A phenylalanine sits on a strand of our target, a PAAR domain-containing protein, and several side chains of a 66-residue minibinder gather around its ring. Every structure and binding outcome here is a computed prediction, with no experiment behind it.

Target sequence: MSRPYITIGSPTTGGGKVITANRRFLINGKAIACVGDKATCPTHKTVATIIAGDNHMLVMGKAAAQHNSPLSCGCKCIADQSLTVGNN

Starting binder: PSIDEIARAKGFEFLAQHPKKNSNSTIYIYVNEKIERYLFILDYGDGTPPREVEAKDDSAFVEMNQ

Co-folded model of the target and the binder:
Amino acid sequence: MSRPYITIGSPTTGGGKVITANRRFLINGKAIACVGDKATCPTHKTVATIIAGDNHMLVMGKAAAQHNSPLSCGCKCIADQSLTVGNN
Amino acid sequence: PSIDEIARAKGFEFLAQHPKKNSNSTIYIYVNEKIERYLFILDYGDGTPPREVEAKDDSAFVEMNQ
Repeated sequence: MSRPYITIGSPTTGGGKVITANRRFLINGKAIACVGDKATCPTHKTVATIIAGDNHMLVMGKAAAQHNSPLSCGCKCIADQSLTVGNN
Repeated sequence: PSIDEIARAKGFEFLAQHPKKNSNSTIYIYVNEKIERYLFILDYGDGTPPREVEAKDDSAFVEMNQ
């Protein structure tokens, strides 16, 4: 199943958003987020880290985050675009 | 020449690759930050010459990945 990639500003299931990303690859003008990038989490009152992604799409050695990629706080990333997807 | 040699000769550096599901094809993504361009290279994996597209955005990736 194809899963869309995550960009800076993408929402999370915890009511937060992705706040860091790799500006070298832009999806609709927004930087792609990868494992190691940060998202805010109001639910857990923390800044969480994306901990897994698409191991078939390594952007400068880091797996690109996809829809439902986990955050260290237990929440998940929510994709806000549907055209740029990873096939895994 | 290799995919990397082709791209580097044009002034691009490696950024990412994405193997296509159920295919021998791989999409290679290169960037030249000085001119703010991407080079997308579709390698068919079967000896067919690769398809190269320079672009300002990810539209070529979307098209190649279909």

That ring is the target's Phe25, met by the binder's Leu15, Ile29, Tyr38, Phe40 and Asp58. Each round edits the binder, starting from the best design so far.

Does the binder bind better with alanine 16 to asparagine and lysine 21 to threonine? No, it is predicted to bind far worse. Ala16, on the first strand, rested against the target's Met57 and Val59, and loop residue Lys21 against its Asn87 and Asn88. The variant has no reliable pose. Polar asparagine may suit that greasy patch poorly, but either edit could be responsible.

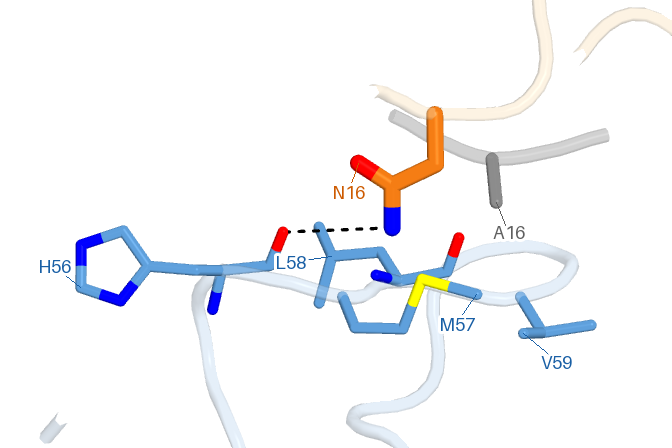
Alanine 16 to asparagine, with the old side chain gray, the new one orange, and the target's His56 through Val59 blue. Dashes in these pictures mark polar contacts in a single prediction; the discussion ignores those that don't recur across predictions.

What happens with glutamate 33 to leucine and aspartate 58 to asparagine? Predicted binding deteriorates sharply, and the binder's placement becomes uncertain. Both edits remove a loop charge: Glu33 formed a salt bridge with the target's Arg24, while Asp58 touched its Phe25 and hydrogen-bonded to its Thr84.

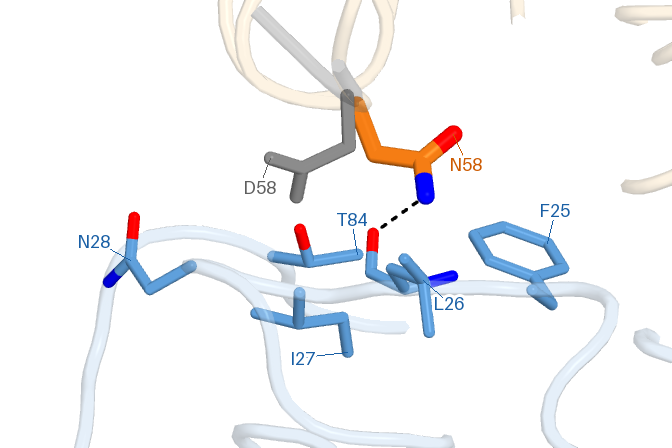
Aspartate 58 to asparagine, near the target's Phe25 and Thr84.

What does glutamate 33 to tyrosine do? It impairs modelled binding, leaving no dependable pose. A neutral ring cannot replace the salt bridge to the target's Arg24, which suggests that charge matters here.

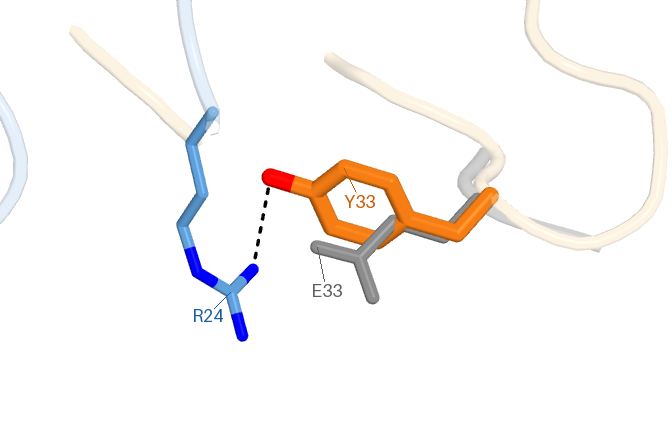
Glutamate 33 to tyrosine, beside the target's Arg24.

Does valine 31 to aspartate leave affinity intact? Yes, predicted affinity is about the same. On the second strand, valine only grazed the target's Arg24, whereas aspartate forms a salt bridge with it. Perhaps that adds little because the binder's Glu13 and Glu33 already pair with this arginine. The edit is not kept.

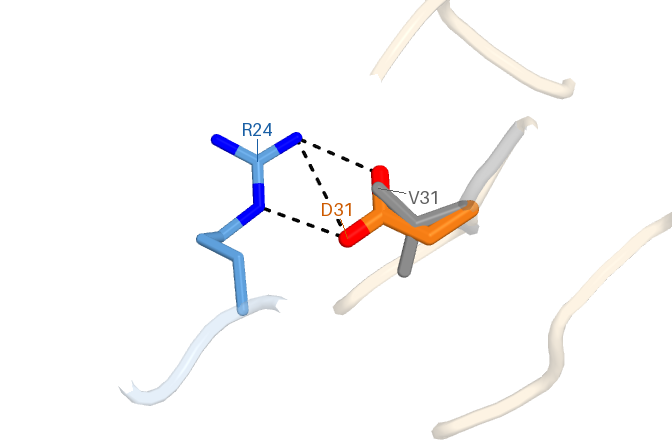
Valine 31 to aspartate, beside the target's Arg24.

Is binding enhanced by valine 31 to isoleucine with aspartate 58 to phenylalanine? No, it is predicted to be greatly diminished, with no trustworthy pose. Isoleucine adds bulk near the target's Arg24, and phenylalanine's ring cannot supply aspartate's hydrogen bond to the target's Thr84.

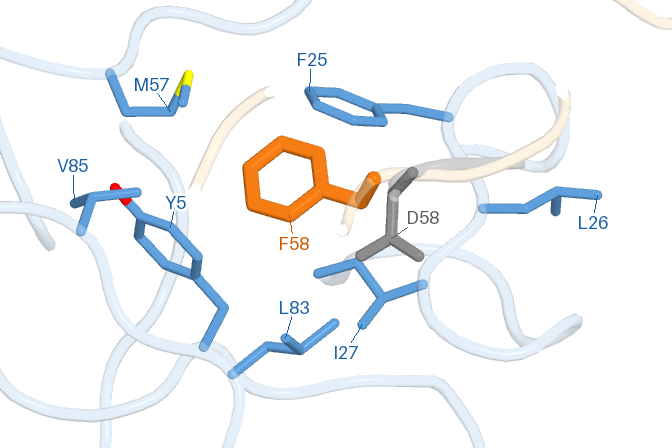
Aspartate 58 to phenylalanine, among the target's Phe25, Ile27, Leu83 and Val85.

Does the binder do better with aspartate 58 to phenylalanine alone? No, computed binding is again far worse, and the pose unresolved. This edit is damaging even without isoleucine. Despite the hydrophobic target residues nearby, the position seems to prefer something small and polar.

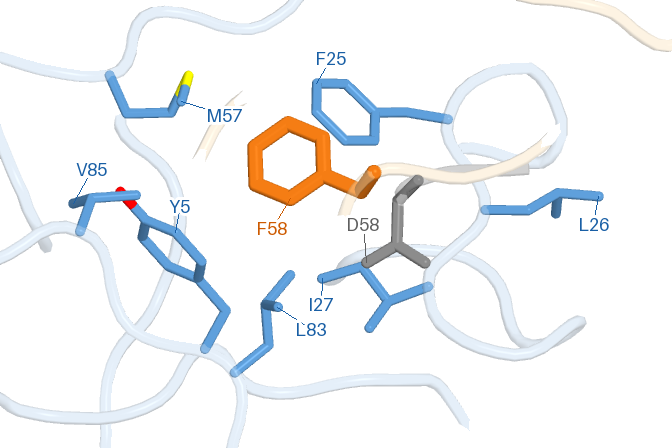
Aspartate 58 to phenylalanine alone, with the target's Tyr5, Phe25 and Met57.

What happens with arginine 51 to lysine and asparagine 65 to aspartate? Binding is expected to deteriorate. Position 51, on the fourth strand, has no lasting target contact either way. Asn65, in the second helix, hydrogen-bonded to the target's Val85 backbone and Asn87, which aspartate merely brushes. Losing the amide's hydrogen-bond donor is a plausible cause. The starting binder remains the best design so far.

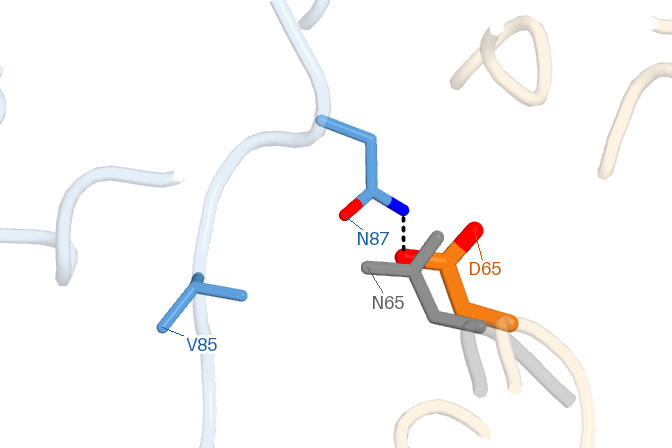
Asparagine 65 to aspartate, near the target's Val85 and Asn87.

What do asparagine 32 to serine and glutamate 33 to aspartate do? They enhance predicted binding, and both are carried forward. Neither residue at 32, on the second strand, steadily touches the target. Asp33 keeps the salt bridge to the target's Arg24, though it no longer lies against that residue. Retaining the charge fits the earlier rounds, but the contacts do not explain the gain.

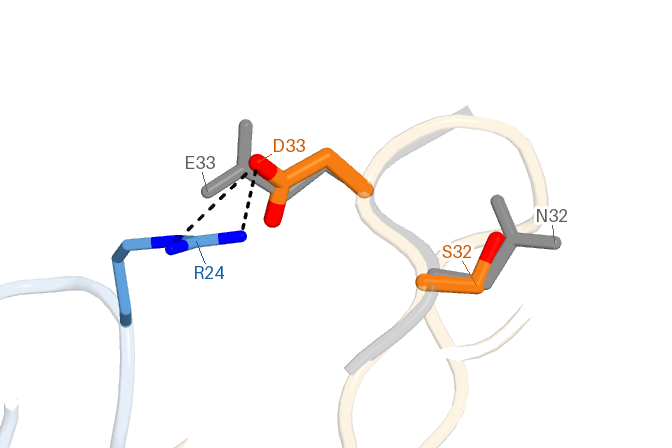
Glutamate 33 to aspartate and asparagine 32 to serine, with the target's Arg24.

Do glutamine 17 to valine and arginine 37 to lysine leave affinity unchanged? No, computed affinity increases, and both edits stay. Gln17 skimmed the target's His56, Met57 and Leu58, whereas Val17 makes a backbone-to-backbone hydrogen bond with Leu58. Valine's branched side chain favors strands and may help align this one. Position 37, on the third strand, has no steady contact before or after, though it may contribute.

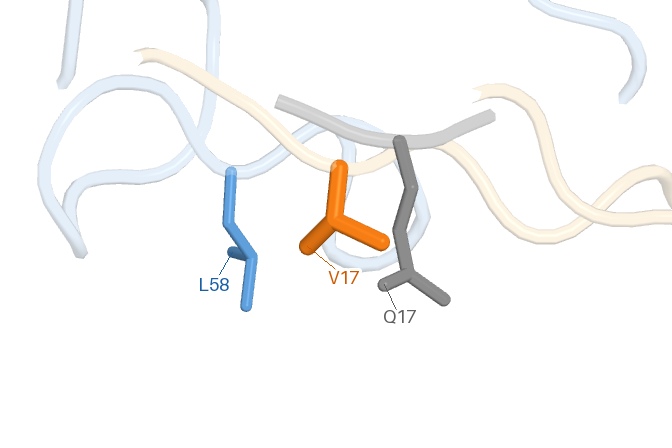
Glutamine 17 to valine, beside the target's Leu58.

Is binding enhanced by leucine 15 to tyrosine with tyrosine 38 to phenylalanine? No, modelled binding falls steeply, and no convincing pose emerges. On the first strand, Leu15 nestled against the target's Arg24, Phe25 and Met60. On the third, Tyr38 hydrogen-bonded to the target backbone at Arg24 and Leu26. Crowding at 15 or the missing hydroxyl at 38 could be to blame.

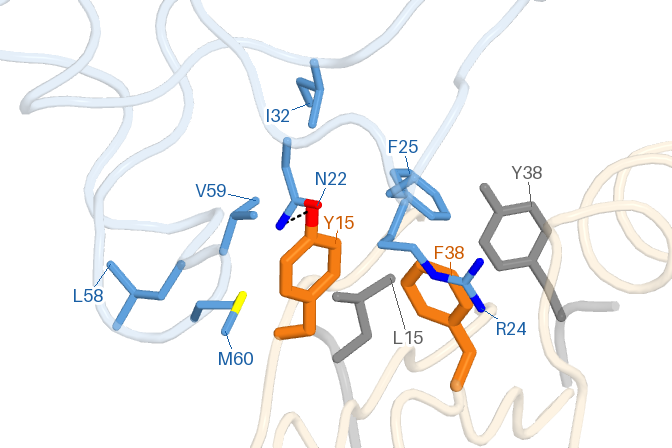
Leucine 15 to tyrosine and tyrosine 38 to phenylalanine, around the target's Arg24, Phe25 and Met60.

Does the binder bind better with tyrosine 38 to glutamate? No, the prediction is far worse, without a settled pose. Glutamate has neither a ring to lay against the target's Arg24 and Phe25 nor a hydroxyl to donate a hydrogen bond. An acid near the arginine apparently cannot compensate.

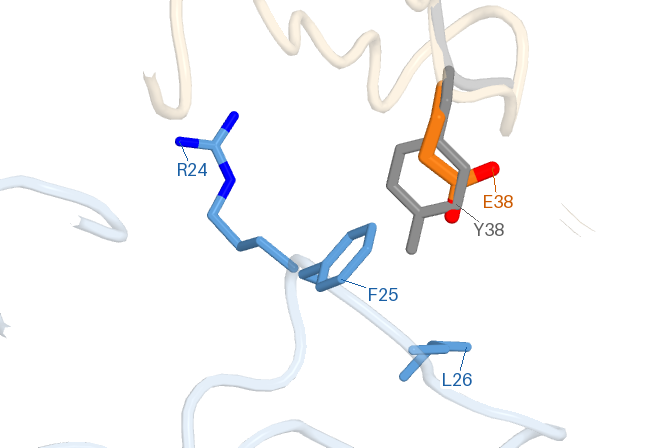
Tyrosine 38 to glutamate, overlaid on the earlier design's pose beside the target's Arg24, Phe25 and Leu26.

What happens with histidine 18 to valine and tyrosine 38 to methionine? Predicted binding deteriorates badly. On the first strand, Val18 still touches the target's Met57 but loses histidine's hydrogen bond to the His56 backbone. Met38 still meets the target's Phe25 but loses tyrosine's hydrogen bonds. Greasy contact alone seems insufficient, though the two effects cannot be separated.

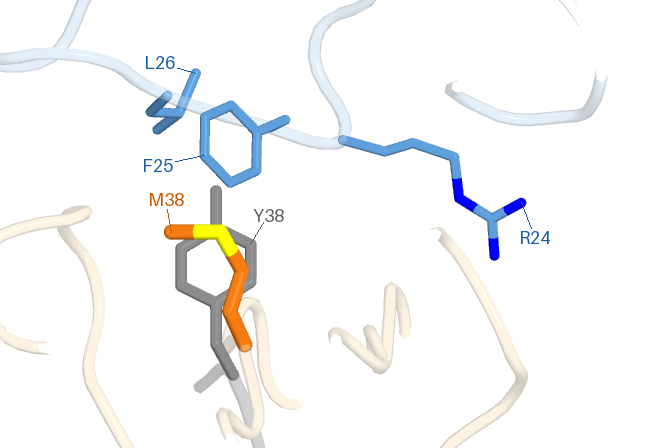
Tyrosine 38 to methionine, with the target's Arg24, Phe25 and Leu26.

What does aspartate 58 to serine do? It impairs computed binding. Serine stays against the target's Phe25 but hydrogen-bonds to its Leu26 backbone instead of its Thr84. Being small and polar is not enough, so aspartate's reach or charge probably matters.

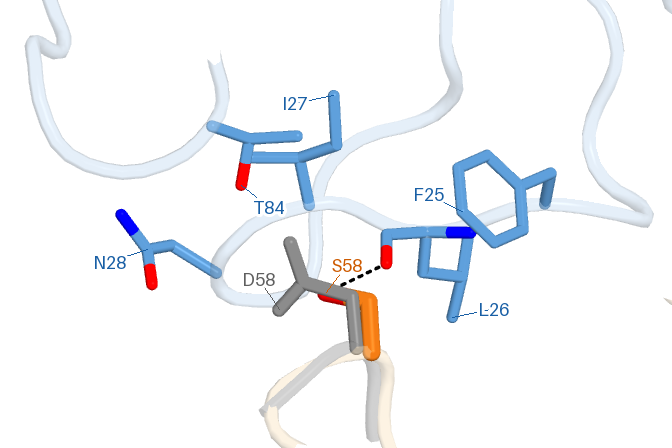
Aspartate 58 to serine, near the target's Phe25, Leu26 and Thr84.

Does proline 19 to arginine leave affinity as it was? No, predicted affinity rises, and the edit joins the best design so far. This loop proline leaned on the target's His56, while arginine bonds with it backbone to backbone. Proline lacks a backbone NH, so the benefit may owe more to the main chain than to arginine's charge. The binder's His18 also switches its hydrogen bond from the target's His56 to Tyr5.

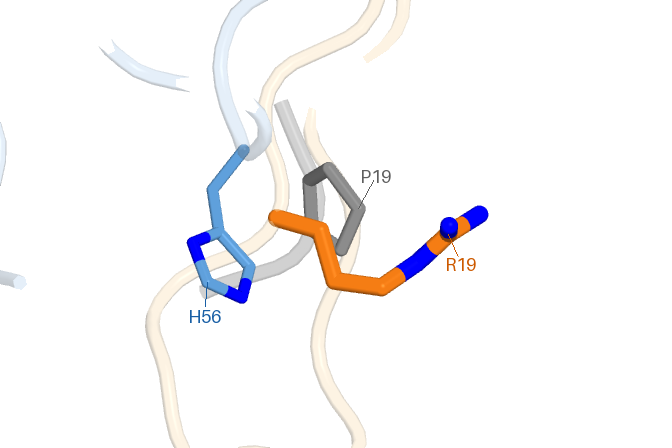
Proline 19 to arginine, beside the target's His56.

Is binding enhanced by aspartate 58 to tryptophan with phenylalanine 61 to glutamate? No, it is expected to be much diminished. Tryptophan spreads over the target's Phe25, Ile27, Leu83 and Val85 but gives up the Thr84 bond. In the second helix, Phe61 pressed against the target's Tyr5, Met57 and Thr84, whereas glutamate finds no steady partner. The added packing apparently cannot repay these losses.

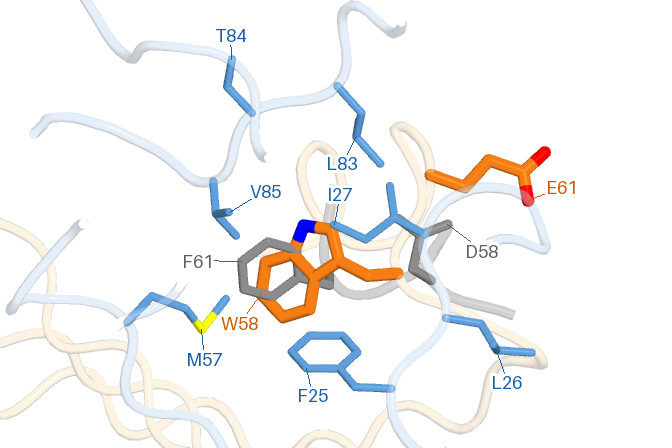
Aspartate 58 to tryptophan and phenylalanine 61 to glutamate, among the target's Phe25, Ile27, Met57 and Thr84.

Does the binder bind better with histidine 18 to threonine? No, modelled binding is worse. Threonine keeps contact with the target's Met57 but hydrogen-bonds to its His56 backbone instead of its Tyr5. The binder's Phe61 also loses touch with Tyr5, so histidine's longer reach may help organize this corner.

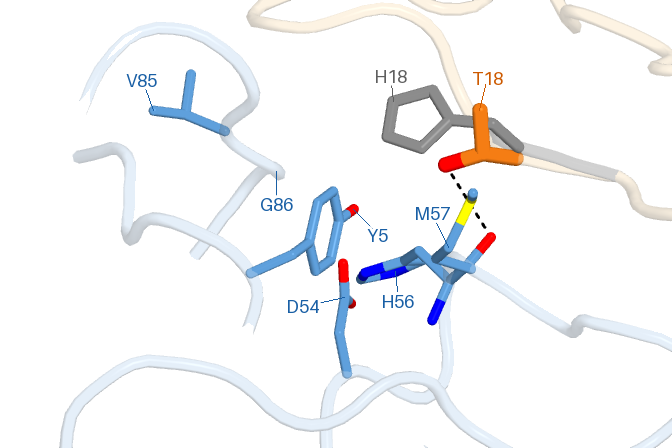
Histidine 18 to threonine, with the target's Tyr5, His56 and Met57.

What happens with arginine 19 to proline and phenylalanine 61 to leucine? Predicted binding deteriorates greatly. Proline undoes the earlier gain, giving up the backbone bond to the target's His56. Leucine touches the target's Phe25 instead of its Tyr5, Met57 and Thr84, which may add to the damage.

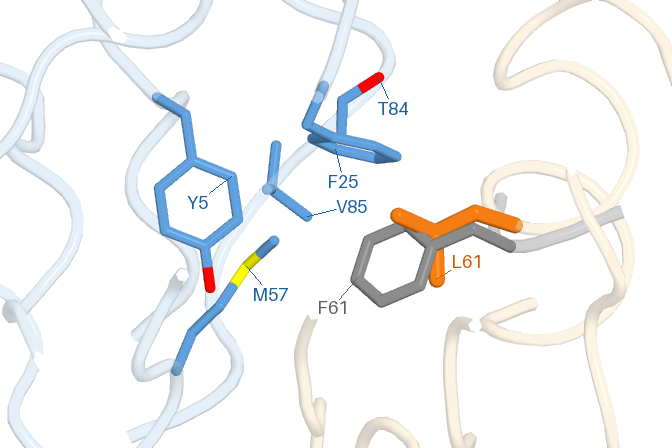
Phenylalanine 61 to leucine, among the target's Tyr5, Phe25, Met57 and Thr84.

The best design overall carries Val17, Arg19, Ser32, Asp33 and Lys37. It has a confidently modelled interface and is predicted to bind far better than the starting binder.

Final sequence: PSIDEIARAKGFEFLAVHRKKNSNSTIYIYVSDKIEKYLFILDYGDGTPPREVEAKDDSAFVEMNQ

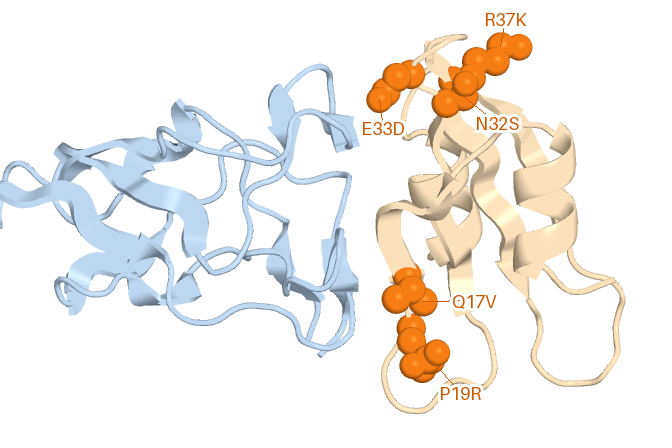
The final complex, with the target pale blue, the binder pale orange, and side chains that differ from the start as orange spheres.

Against this target, the predictions favor a binder whose backbone at 15, 17 and 19 pairs with the target's Met60, Leu58 and His56, with a strand-friendly residue at 17 and no proline at 19. They favor hydrophobic Leu15, Ile29 and Phe40 around the target's Phe25, joined by Tyr38 with both its ring and its hydroxyl, and acids at 13 and 33 facing the target's Arg24.

They also favor the binder's His18 reaching the target's Tyr5, its Asp58 bonding to Thr84, an aromatic ring at 61 and an amide at 65, although the evidence for the last two comes from paired edits. The moves to avoid are removing the charge at 33, putting a bulky ring at 58, and trading well-placed hydrogen bonds for extra hydrophobic contact.